# A nanobody against a peptidyl-prolyl cis-trans isomerase, change by change

The starting design was a 120-residue nanobody (VHH), modelled against a peptidyl-prolyl cis-trans isomerase with its CDR loops and part of its framework touching the target. Every structure and effect described here came from a computational model, so each is a plausible prediction that no experiment has checked.

Target sequence: MAEKLTFTLDTGDGEHKDVVIKLRPDLAPGHVERITELAKEGFYDGVVFHRVIPGFMAQGGDPTGTGMGGSDKPDLKAEFNSEPHTRGTCSMARTQVPDSANSQFFICFDDAEFLDGQYTVWGQVEEGMEHVDALPKGEPPAQPGKIVKATIA

Starting nanobody: EVQLVESGGGLVKPGGSLRLSCAASGFTISDYTMAWFRQAPGKEREFVSAIFRSGITLYADSVKGRFTISRDNAKNSLYLQMNSLRAEDTAVYYCAAQRDDPVGPGKIYWGQGTLVTVSS

In silico complex, binder last:
Amino acid sequence: MAEKLTFTLDTGDGEHKDVVIKLRPDLAPGHVERITELAKEGFYDGVVFHRVIPGFMAQGGDPTGTGMGGSDKPDLKAEFNSEPHTRGTCSMARTQVPDSANSQFFICFDDAEFLDGQYTVWGQVEEGMEHVDALPKGEPPAQPGKIVKATIA
Amino acid sequence: EVQLVESGGGLVKPGGSLRLSCAASGFTISDYTMAWFRQAPGKEREFVSAIFRSGITLYADSVKGRFTISRDNAKNSLYLQMNSLRAEDTAVYYCAAQRDDPVGPGKIYWGQGTLVTVSS
């Protein structure tokens, strides 16, 4: 059973830096399965963080880099849970429809209490949050940071 | 009612040019990410180009340097200038619009499509 996901990031300086995320299948088994499957397939490799809002969150997981794309897999049913959105929380993006998550995700920079109970938390950054802090900012950033490689351990 | 209506498709020879238009109604395009996608017969729909609310543009590698996306906020219209067309650009081209929710993709609105055929 996979316990950790590592994103190797390039924040625009050409250096690769690891962000280690503890997976939480106890909170969101279907979402953890989706994230793990996509990571193993190389789906996230090369994917940019296309929406990065200072003091809020960094959003990625769309290989088109537009926010309009996702995987060819079916949308996920919501697994909303009581885990609070705090710094380093990994949660799943969705539309206004609760059962619309697919491959896009976000990592919180700070407390985002207004999301609690309304988004599916699936993980927590354990190491390297400072590398997420270093992601270029913008909607989209002019020079987005990206996942060079996503690996499962 | 949100509507996107594409026009400007047609038959063109390789190396030729074509300008697609997308007239939007029911919303203000400057509040949205606007994009072009295309779908060749028997293939999945693929990303072509986008213009974000900020004005930043994005292009698929296969069209960089040949296609230019633009918008005219006064006419509430999106455009795609296609130059140096190739046979592989043959597809139905779709206009798309999306405004993000707080932390996710919003609903994507799609037009009906306009056919571009690049043939000798």

Residues are numbered sequentially along each chain, not by an antibody scheme. The target's Met68 sat among binder residues Thr33, Ala35, Phe37, Gln98 and Ile108. In CDR2, Phe52 and Ile56 lay against the target's Pro140, and Arg53 formed a salt bridge with its Glu139. In CDR3, Asp100, Asp101 and Pro102 engaged target Arg51, Val103 filled a hydrophobic pocket, and Pro105 rested on target Ala93 and Arg94.

Each design was built on, and compared with, the best one so far, called the template.

## CDR3 beside target Met68 and Arg94

The first design put tryptophan in place of the binder's Ile108, and predicted binding was weaker. Isoleucine had leaned on target Met68, whereas the tryptophan design could not be placed reliably on the target. The indole ring may have been too bulky for the cluster around that methionine.

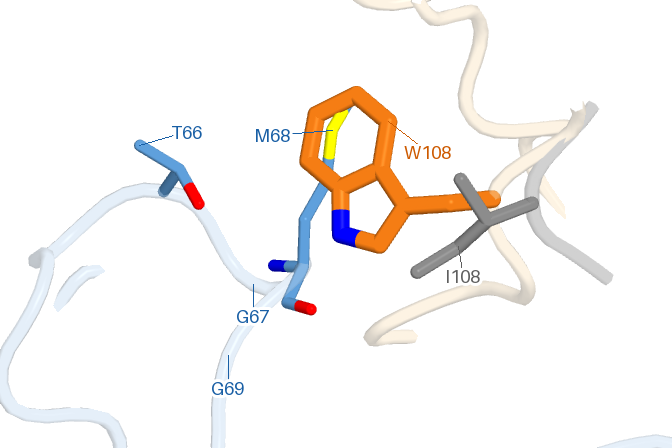
Tryptophan (orange) in place of Ile108 (gray), overlaid on the earlier design's pose, with target Thr66, Gly67, Met68 and Gly69 in blue. The close-ups each come from a single predicted structure, whose polar contacts are dashed; only those that persist from model to model count as bonds in the text.

Isoleucine in place of the binder's Pro105 was predicted to boost binding. It kept proline's contacts with target Ala93 and Arg94, reached Thr95 and Gln104 as well, and formed a backbone-to-backbone hydrogen bond with Arg94. Next door, the backbone of binder Gly104 gained a hydrogen bond to target Gln59. Proline has no amide hydrogen to donate, so replacing it probably freed the backbone to pair with the target while the branched side chain covered more surface. This design became the template.

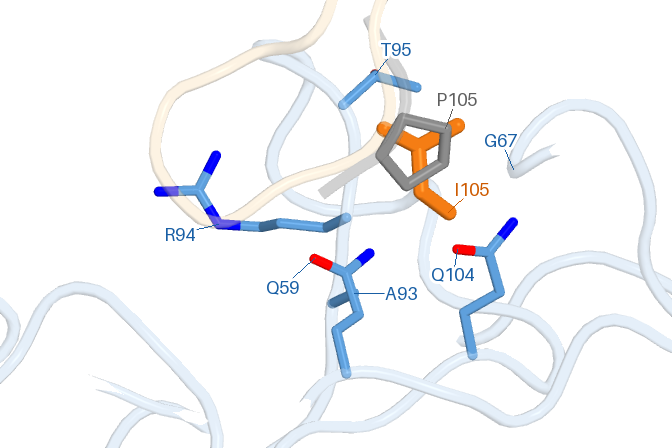
Isoleucine in place of Pro105, with target Gln59, Ala93, Arg94, Thr95 and Gln104.

With arginine in place of the new Ile105, predicted binding was weaker. Arginine preserved the backbone bond to target Arg94 and added a salt bridge to Asp75 and a hydrogen bond to the backbone of Ser100, but lost Thr95. Binder Val103 also picked up target Met57. The new polar contacts may not have repaid the cost of stripping water from a long, charged side chain.

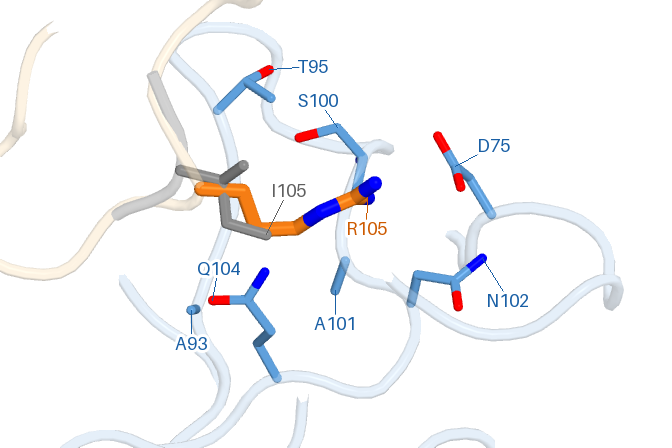
Arginine in place of Ile105, with target Asp75, Ala93, Thr95, Ser100 and Gln104.

Tyrosine in place of Ile105 was also expected to hurt. It retained all of isoleucine's contacts and added a hydrogen bond to the backbone of target Ser100, so the contacts alone did not explain the result. Together with arginine, it suggested that this site preferred a compact side chain to a large one with a polar tip.

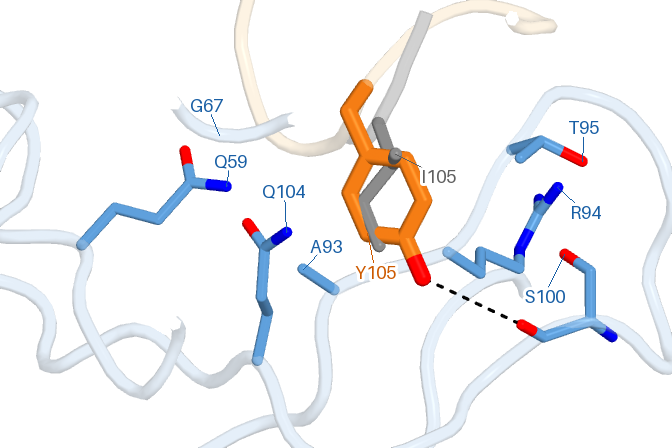
Tyrosine in place of Ile105, with target Ala93, Arg94, Thr95, Ser100 and Gln104.

## The alanines near target Met68

Isoleucine in place of Ala35, in CDR1, was predicted to diminish binding sharply. The alanine's methyl group had sat against target Met68, and after the change the model found no dependable arrangement for the complex. Alanine's small size probably left room for the methionine, which a branched side chain would have crowded.

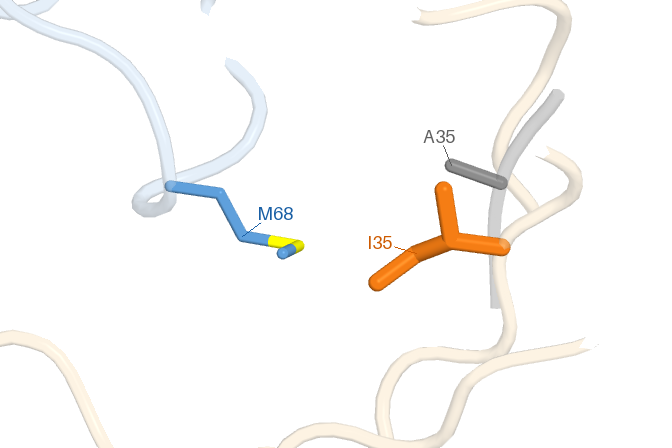
Isoleucine in place of Ala35, with target Met68.

Valine in place of Ala97, at the base of CDR3, weakened predicted binding. Both residues only grazed target Met68. Binder Asp100 no longer sat close to the like-charged target Glu139, which should if anything have been favorable, so the contacts left this outcome unexplained.

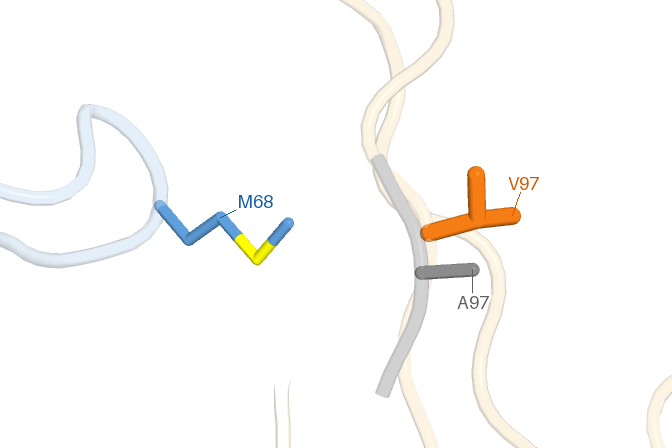
Valine in place of Ala97, with target Met68.

## CDR2 and the loop around target Pro140

Methionine in place of the binder's Ser54 was expected to hurt binding. Serine had just brushed target Pro140, and methionine found no lasting partner. The longer hydrophobic chain was probably left exposed to solvent, where it had little to offer.

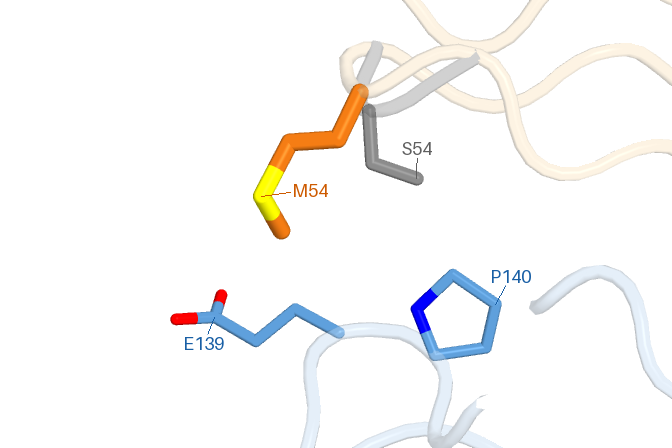
Methionine in place of Ser54, with target Glu139 and Pro140.

The next design had phenylalanine in place of the binder's Ile56, and its predicted binding was much weaker. Isoleucine had rested on target Pro140, but with phenylalanine the nanobody's position became uncertain. Aromatic rings often stack well on proline, yet here the larger, rigid ring may not have fitted the available space.

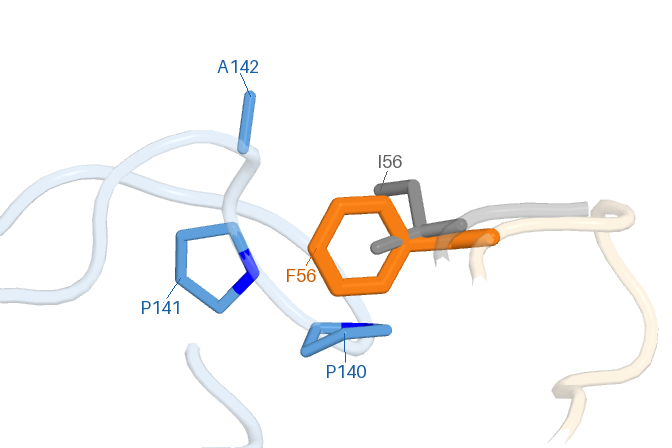
Phenylalanine in place of Ile56, with target Pro140, Pro141 and Ala142.

## The CDR3 tip and the hydrophobic pocket

Glutamine in place of the binder's Val103, combined with leucine in place of its Ile108, was predicted to diminish binding greatly. Valine had nestled among target Phe56, Phe106, Leu115 and Tyr119, and isoleucine had touched Met68. The altered design gave no trustworthy pose. Burying a polar amide in that pocket was a plausible cause, but the effects of the two changes could not be separated.

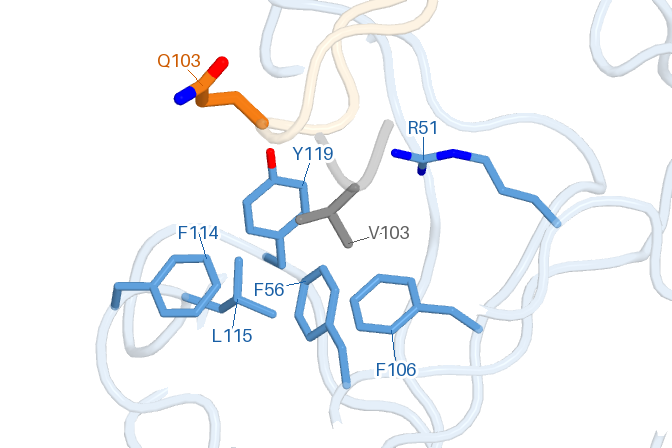
Glutamine in place of Val103, overlaid on the earlier design's pose, with target Phe56, Phe106, Leu115 and Tyr119.

Methionine in place of Val103 left predicted binding about the same. It kept target Leu115 and Tyr119, traded Phe56 and Phe106 for Phe114, and made a backbone hydrogen bond to Tyr119. Meanwhile, binder Gly104 lost its bond to target Gln59. The pocket seemed to tolerate another hydrophobic residue, with gains and losses roughly cancelling. The template kept valine.

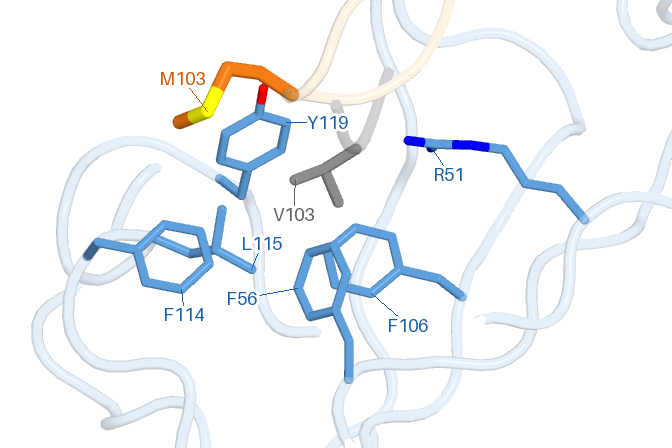
Methionine in place of Val103, with target Phe56, Phe106, Phe114, Leu115 and Tyr119.

## Binder position 105 and the salt bridges

One design paired lysine in place of the binder's Arg53 with leucine in place of its Ile105, and predicted binding was weaker. Lysine kept the positive charge but lost the salt bridge to target Glu139 and formed no stable contact. Leucine touched the same residues as isoleucine, although the bond from binder Gly104 to target Gln59 disappeared. Either loss could have mattered, showing how even conservative changes can disturb the geometry of polar contacts.

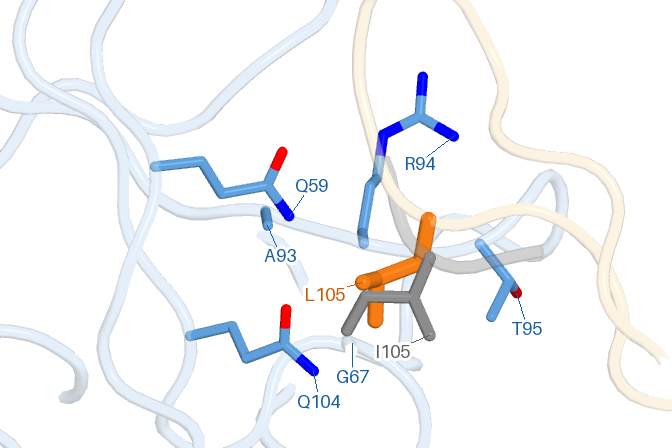
Leucine in place of Ile105, with target Gln59, Ala93, Arg94, Thr95 and Gln104.

Together, asparagine in place of the binder's Asp100 and histidine in place of its Ile105 were expected to hurt. Neutral asparagine removed the like-charge pairing with target Glu139 and still touched Arg51, but gave up the salt bridge to it. Histidine kept the backbone bond to target Arg94 while losing Thr95. Neither change was tried alone, so neither could be singled out.

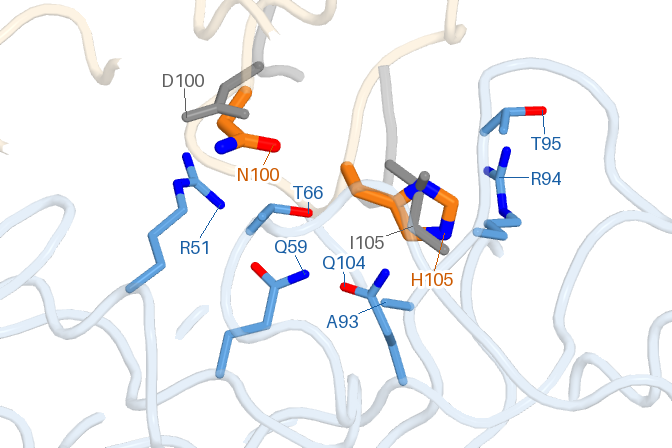
Histidine in place of Ile105 and asparagine in place of Asp100, with target Arg51, Ala93, Arg94, Thr95 and Gln104.

## The CDR3 backbone along target Arg51

Proline in place of the binder's Asp101 made predicted binding stronger. In the template, aspartate no longer had its initial contact with target Gln96 and held only a backbone hydrogen bond to Arg51, which proline preserved. Unchanged contacts could not account for the gain. One inference is that proline's ring restricted the loop to a suitable shape, while its carbonyl remained free to accept the bond. This design, carrying Pro101 and Ile105, became the template.

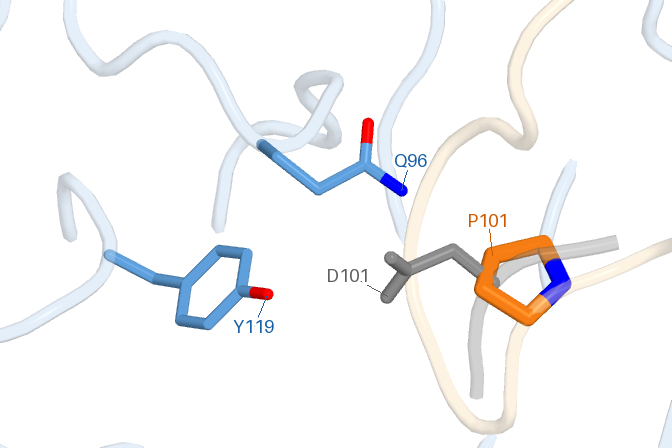
Proline in place of Asp101, with target Gln96 and Tyr119.

A design with proline in place of the binder's Asp100 and arginine in place of its Pro102 was predicted to boost binding further. Aspartate had touched target Arg51 but also sat near the negative Glu139, whereas proline made no persistent contact. Arginine at 102 maintained the backbone bond to target Arg51. Relief of charge repulsion or a better loop shape may have contributed, though neither change could be credited alone. Both were carried into the template.

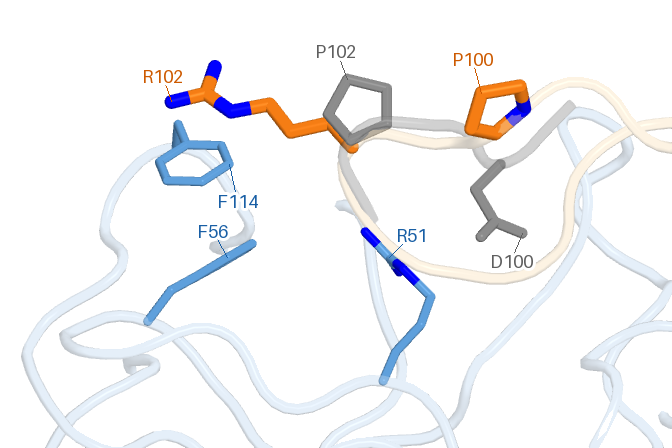
Arginine in place of Pro102 and proline in place of Asp100, with target Arg51, Phe56 and Phe114.

With aspartate in place of the binder's Pro101 and glycine in place of its Arg102, predicted binding was far weaker. Aspartate formed a hydrogen bond to target Gln96 but lost the backbone bond to Arg51, while glycine kept its own. Binder Gly104 also let go of target Gln59. Removing a proline and adding a glycine at once probably loosened the loop that aligned these backbone bonds.

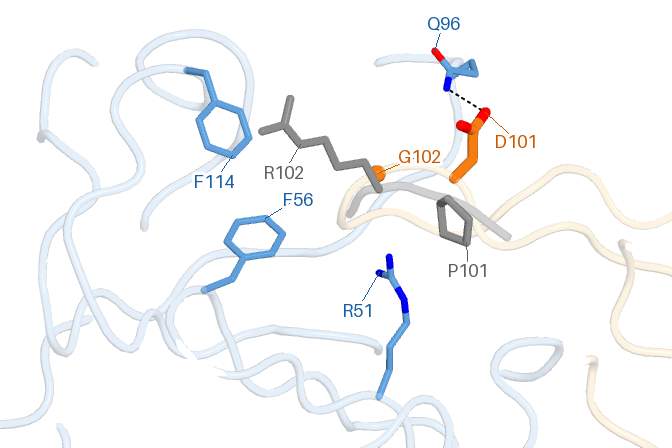
Glycine in place of Arg102 and aspartate in place of Pro101, with target Arg51, Phe56, Gln96 and Phe114.

## The whole interface

The best design carried proline in place of Asp100, proline in place of Asp101, arginine in place of Pro102 and isoleucine in place of Pro105, all in CDR3. Its predicted binding was much stronger than that of the starting design, and its interface was modelled with confidence.

Final nanobody: EVQLVESGGGLVKPGGSLRLSCAASGFTISDYTMAWFRQAPGKEREFVSAIFRSGITLYADSVKGRFTISRDNAKNSLYLQMNSLRAEDTAVYYCAAQRPPRVGIGKIYWGQGTLVTVSS

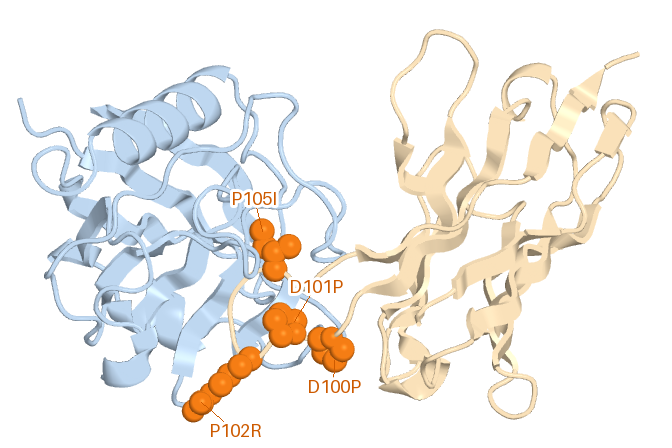
The final complex, with the target in pale blue, the binder in pale orange and the side chains that differ from the start as orange spheres.

For this target, the predictions favored a CDR3 whose backbone made hydrogen bonds from binder positions 101 and 102 to target Arg51, from 104 to Gln59, and from 105 to Arg94. Proline suited position 101, and Pro100 with Arg102 was favored as a pair. Position 105 did best with isoleucine, which offered a compact hydrophobic side chain and a free backbone amide. Position 103 suited a hydrophobic residue, valine or methionine, in the target's largely aromatic pocket.

Elsewhere, the predictions favored keeping the binder's small Ala35 and Ala97 and its aliphatic Ile108 near target Met68, its Ile56 on target Pro140, and its Arg53 opposite target Glu139. They argued against added bulk near the target's Met68 or Pro140, against proline or large polar side chains at binder position 105 and, on the evidence of paired changes only, against a polar residue at 103 or a more flexible backbone at 101 and 102.